The target is the putative esterase SSO2140 from Saccharolobus solfataricus.

Target sequence: MEDPIKAIEEIFKKADQIFKFLDVKVINLEKGRAVVEIPYKEEFTRRGGVLHGGIIMSAIDITGGLAALTVNDAMDQVTQELKINFLEPMYKGPFTIEGKVLRKGSTVIVVEIEFKDADGKLGAKAIGSWYILRTKVQAK

Starting minibinder sequence: MKEIVERVKKMTPEEKDEYAKSQAKEMKENEDDQEFQQKEFSKLAHIVIQAIKEGGSSELAEYLLKAVVELEFSSPEFIKSLIQAFLDIKANQ

Predicted starting complex, target first:
């Protein structure tokens, strides 16, 4: 294991079954920015061979969360709100999802997310917020 | 952090396994102490990222990650700590 990003990706796959199911690859992490990739798979599609909206939503939520984690100064976070506009049918993988932090407040981190196909076609655009958890609220 | 890396390099495979189990036990014994958890996750994350980046033993990084996996914490706190350690070390290149 020679790549820190791959180490982060592998731990995420063990911790998050949706991350694992989507076969997420972490492409880049920067302060305020995350880029991931997911493959095209038949099990991700609706009738007609295009990605199911729920798959796109899940990838967007994961990516926005990763971007937020790059600036989160506390213990944890949860998705507070996510609004997604589905713009074009997505069927040409791999798909690239990019999250950019717009604002880091003391309570909430706001992230803008874009979902694109292999040709760079914008399939969905989202904005969301992640609530910062400053104390652990669950018992493991 | 370089001290821990150098110590682990000199360990036998059995000693490395005991080190990983010891770290997992300490984290478990203090699982309800949030300040302890955050501090220790940050330390462990920095050790892992630094070892990988220096081209040191990927074996060391794997042993330290095994300690985290043995905690069964695959926790959001540790994942966040790894991301932050990566960014901190990258910023200080």

All structures here are computed, and each effect is a prediction made from the modelled interface, not a measurement.

The first step applies Q34E, P76A and K80R to the starting binder, and the predicted effect is neutral. In binder helix 5, K80 lies against target L69 and donates a hydrogen bond to the backbone of target A74. Arginine keeps both interactions and also bonds to the backbone of target N72. However, A76 gives up most of the proline's contact with target D76, and E34 in helix 3 no longer rests on target M75. Gains and losses may cancel, and the starting design remains the baseline.

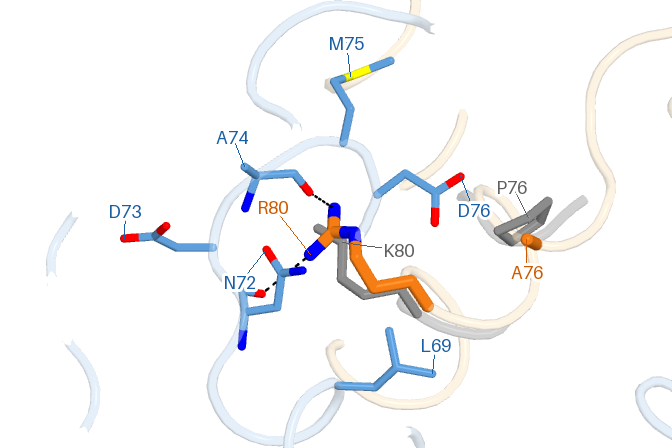
Binder edits K80R and P76A near target L69, N72, A74 and D76, with old side chains in gray, new ones in orange and target residues in blue. Throughout, dashed lines are the polar contacts of just the one model drawn; the description keeps to bonds found in a majority of the models.

L65Y and E72G together have a slightly positive predicted effect. L65, in binder helix 4, only grazes target A7 and I11, whereas the larger tyrosine settles against I11 and K14 on that target helix. An aromatic ring can cover both a branched hydrocarbon and the aliphatic stem of a lysine. Binder loop position 72 makes no lasting contact as either residue, so the tyrosine is the likelier contributor, although it is not tested alone. Both edits enter the baseline.

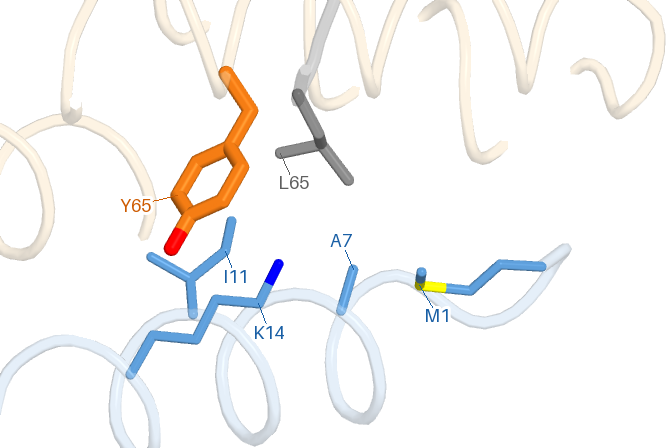
Binder edit L65Y beside target A7, I11 and K14.

For F86I with L87S, the predicted effect is strongly negative. In the baseline, these helix 5 residues cover a largely nonpolar patch, F86 meeting target P4, I5, I8 and L29, and L87 meeting target E30 and T70. The edited binder can no longer be placed reliably on the target. Isoleucine lacks the breadth of the ring and serine is small and polar, so lost hydrophobic packing is a plausible cause. The pair is discarded.

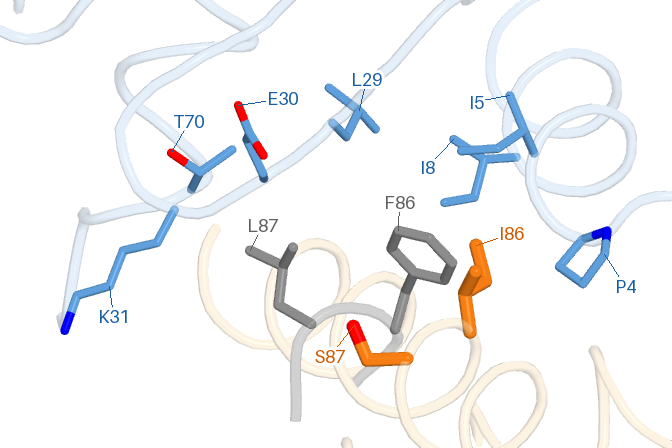
Binder edits F86I and L87S with target P4, I5, I8, L29, E30 and T70.

The single edit I79E is neutral in its predicted effect. This helix 5 position touches target F12 as either isoleucine or glutamate. The methylene groups of glutamate may preserve the contact while its charge stays exposed to water, which would explain why an acid is tolerated beside an aromatic ring. The baseline keeps I79.

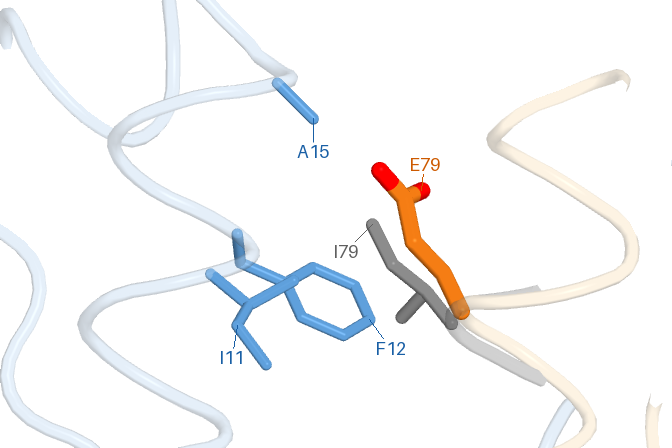
Binder edit I79E next to target I11, F12 and A15.

E77L, also made alone, has a positive predicted effect. In binder helix 5, E77 leans on target M75 but brings its negative charge close to target D76. Leucine retains the methionine contact and carries no charge. The gain probably reflects relief of that repulsion, along with a better match to the nonpolar side chain of methionine. L77 is carried forward.

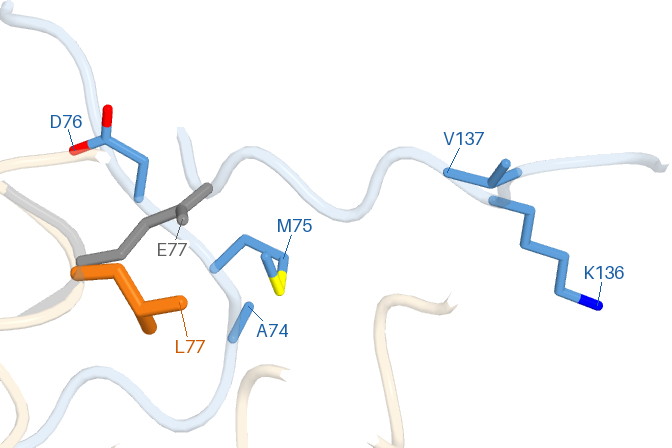
Binder edit E77L alongside target M75, D76 and K136.

The next step combines the reversal L77E with I83L, and its predicted effect is negative by a wide margin. Binder I83 sits in the middle of helix 5, among target I8, L29, L69 and T70, and the variant yields no dependable model of the complex. Restoring E77 alone would simply recreate the previous baseline, which did dock, so the further damage points to I83L. Leucine has the same volume as isoleucine but branches one carbon farther out, suggesting that this site selects for shape as well as hydrophobicity. Neither edit is kept.

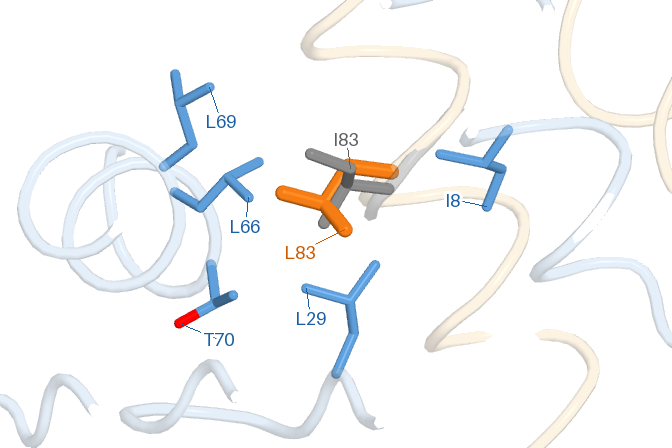
Binder edit I83L among target I8, L29, L66, L69 and T70.

A negative predicted effect follows from Q34E, G55Y and Q84A. The amide of Q84, in binder helix 5, forms hydrogen bonds to the target backbone at L69 and N72, which an alanine side chain cannot do. Y55 finds no stable partner from its binder loop, while E34 stays on target M75 and bonds to the backbone of target K136. Binder I49 and Y65 also lose their respective contacts with target P4 and K14. The cost cannot be assigned to one edit, and the baseline stands.

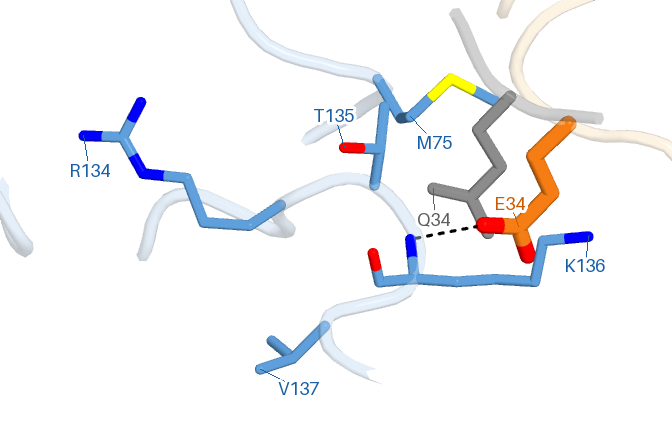
Binder edit Q34E near target M75, T135 and K136.

When Q34Y, I79W and I83F are made together, the predicted effect is strongly negative. Each puts a bulky ring where a smaller side chain already meets the target: Q34 at target M75 and T135, I79 at target F12, and I83 in the cluster around target I8 and L69. No reliable binding arrangement emerges, and the edits are dropped. Crowding at position 83 would agree with its apparent sensitivity to leucine, though the other rings may contribute.

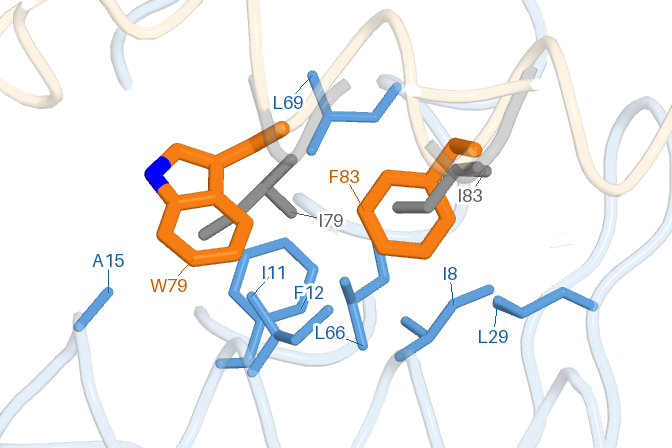
Binder edits I83F and I79W with target I8, I11, F12, L29 and L69.

Pairing Q38F with K80Q gives a negative predicted effect. In binder helix 3, Q38 contacts target A74 and M75, while the phenylalanine lies against target D73 and M75. Binder Q80 still touches target L69 and bonds to the nearby loop backbone, but it lacks the positive charge of lysine, which may be useful near target D73 and D76. Contacts from binder Q34 to target M75 and from binder P76 to target D76 also disappear. Either edit could be responsible, and the baseline is unchanged.

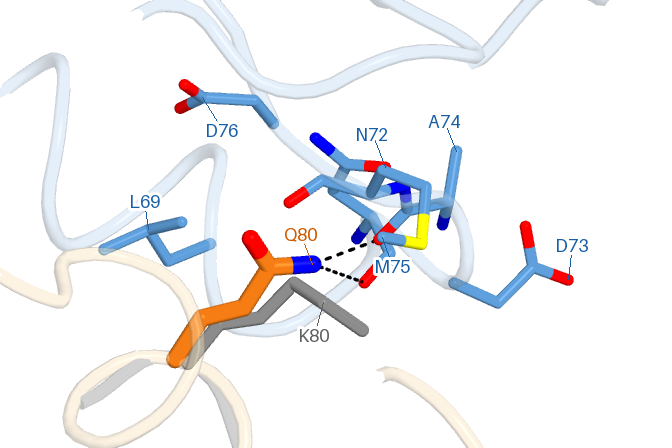
Binder edit K80Q beside target L69, N72, D73, A74 and D76.

The predicted effect of Q34E with F86L is negative. Leucine at binder position 86 still reaches target P4 and I8, but not I5 and L29, which the ring also covered. Binder E34 keeps the glutamine's contacts and adds target K136. Reduced coverage at position 86 is therefore a possible explanation, as is the accompanying loss of contact between binder Y65 and target I11. Both edits are set aside.

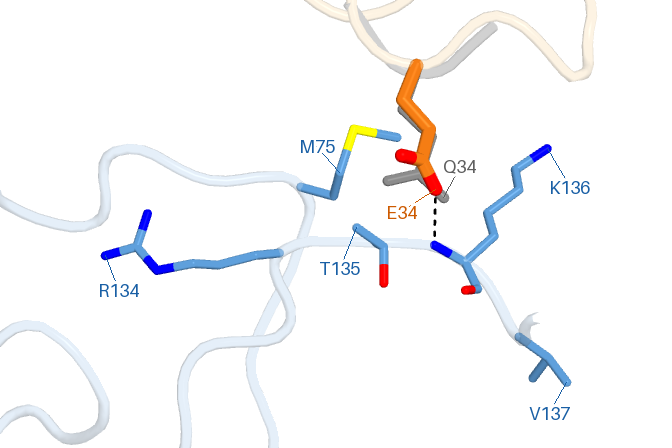
Binder edit Q34E shown with target M75, R134, T135 and K136.

With Q38F, E62D and F73L, the predicted effect is strongly positive. Binder F38 presents a broad nonpolar face to target A74 and M75, where the polar glutamine lay before. In binder helix 4, E62 had no steady partner, but the shorter D62 forms a salt bridge with target K14. L73, replacing a loop residue with no consistent contact, only brushes target K136 and Q138, although the backbone of its neighbour G72 now bonds to K136. Packing, charge pairing and loop adjustment may all help, and their shares are not separated. All three edits join the baseline.

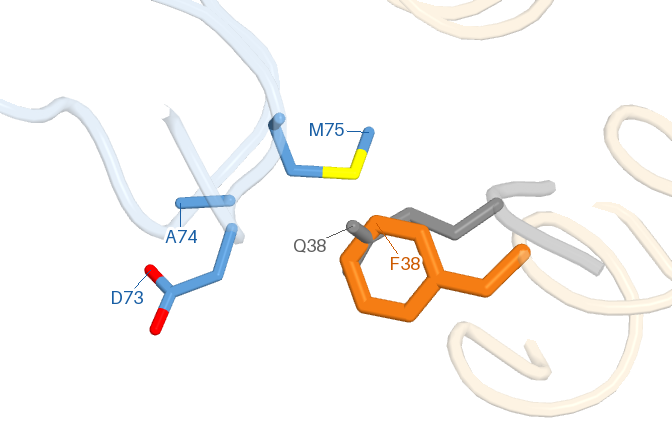
Binder edit Q38F next to target D73, A74 and M75.

S58R, K80T and L82M produce a large negative predicted effect. Threonine at binder position 80 still touches target L69 but loses the lysine's hydrogen bonds to the backbone of target N72 and A74, presumably because it is too short. Binder M82 extends the leucine's contact with target I11 to I8, and R58 in helix 4 holds on to nothing. Binder Q34 and F38 also lose their packing on the target loop around M75. This suggests that a long donor at position 80 helps secure that side of the interface, though the edit is not isolated. None is retained.

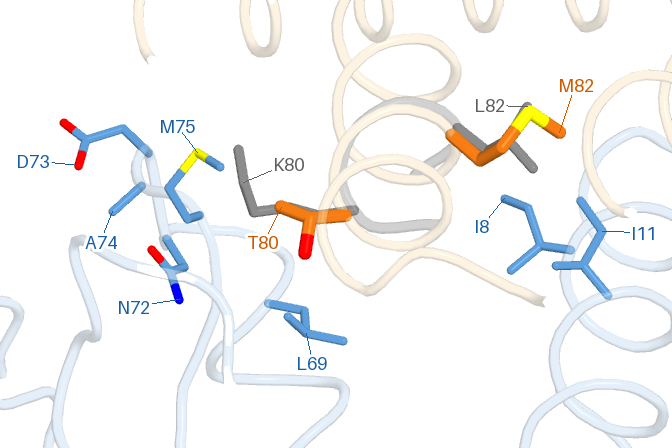
Binder edits K80T and L82M with target I8, I11, L69, N72 and A74.

Taken together, Q34E, I52V and Q84R have a neutral predicted effect. Binder R84 exchanges the glutamine's hydrogen bonds to the backbone of target L69 and T70 for one to N72 and a salt bridge with target D73. In binder helix 3, the smaller V52 keeps target P4 but releases E2 and D3, and E34 only skims target M75 and R134. These losses may offset the new charge pair, and the baseline stays as it is.

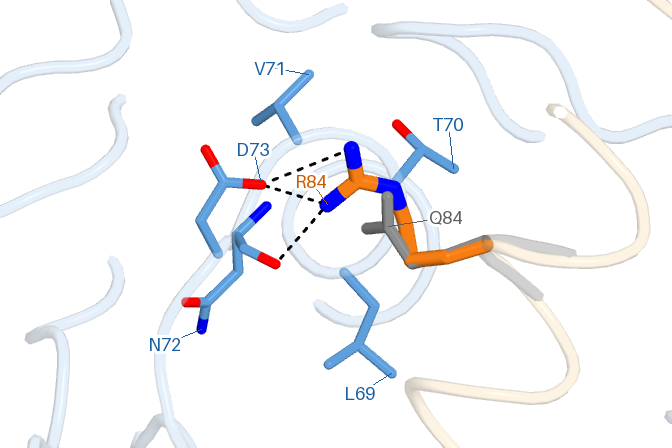
Binder edit Q84R near target L69, T70, N72 and D73.

For Q84T on its own, the predicted effect is neutral. Threonine loses the hydrogen bonds to the backbone of target L69 and T70 and makes no steady contact in their place. Such bonds may bring little net benefit when water can satisfy the same groups. The result also cautions against blaming Q84A alone for the earlier negative step. Q84 remains in the baseline.

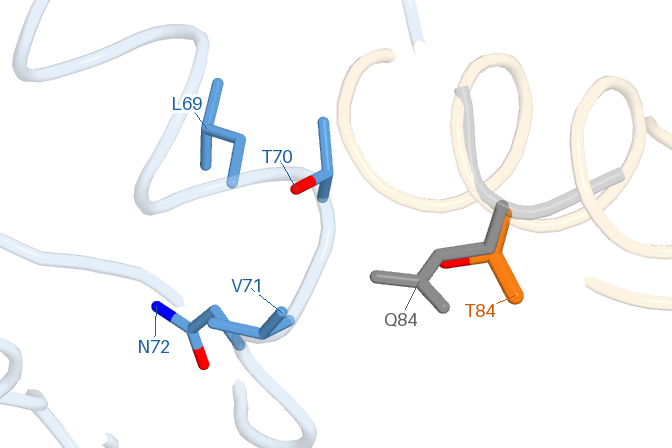
Binder edit Q84T beside target L69, T70, V71 and N72.

Combining F86L with K90I leaves the predicted effect neutral. Here binder L86 holds target P4, I5 and I8 and loses only L29, while I90, farther along helix 5, gives up the lysine's hydrogen bond to the backbone of target L29. Leucine covers more of the patch than it did alongside Q34E, which may be why it is tolerated in this setting, although the contacts do not explain why the losses cost so little. The edits are not adopted.

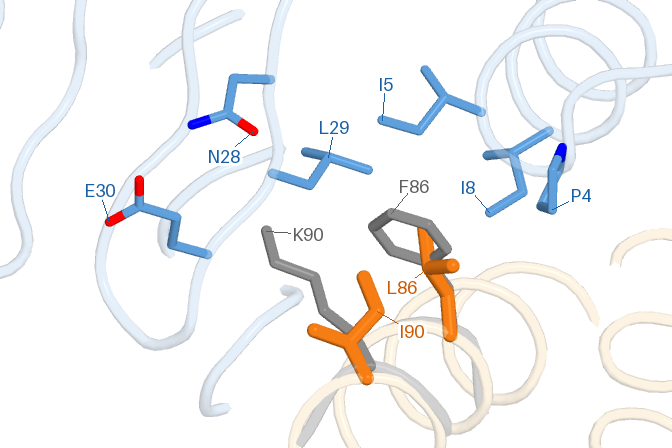
Binder edits F86L and K90I with target P4, I5, I8 and L29.

The best design of the series carries Q38F, E62D, L65Y, E72G, F73L and E77L. Their combined predicted effect relative to the start is strongly positive, and the interface is modelled with confidence.

Final sequence: MKEIVERVKKMTPEEKDEYAKSQAKEMKENEDDQEFQFKEFSKLAHIVIQAIKEGGSSELADYLYKAVVELGLSSPLFIKSLIQAFLDIKANQ

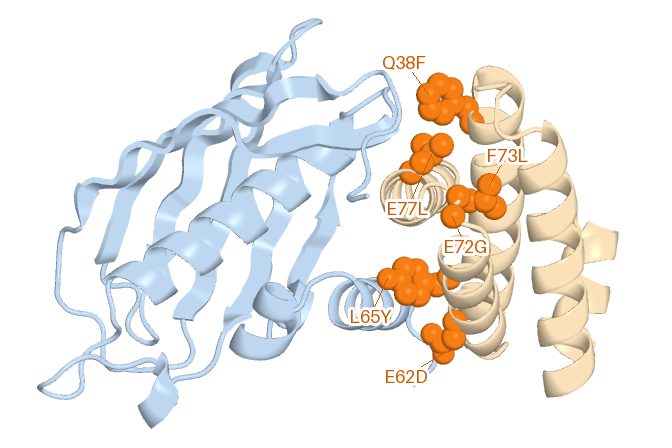
The whole final complex, with the target in pale blue, the binder in pale orange and side chains that differ from the start as orange spheres.

Against this target, the predictions favor a binder whose helix 5 lays well-fitted hydrophobic side chains across target P4, I5, I8, L29, L69 and T70. Isoleucine is preferred at binder position 83, where even leucine is poorly tolerated. F86 and L87 complete that surface, with leucine at 86 acceptable in only one of two settings. Along the target loop from N72 to D76, the models favor leucine over an acid at binder position 77 and a long, positively charged hydrogen-bond donor at 80. F38 against target M75, and Y65 and D62 at target K14, belong to favorable combinations, though none is tested alone and F38 also appears in an unfavorable one.

Binder positions 79 and 84 are more permissive, accepting glutamate and threonine respectively with little predicted change. The predictions argue against a negative charge beside target D76, a short side chain at binder position 80, shrinking 86 and 87 together, and loading several bulky rings into occupied sites, particularly when position 83 is among them.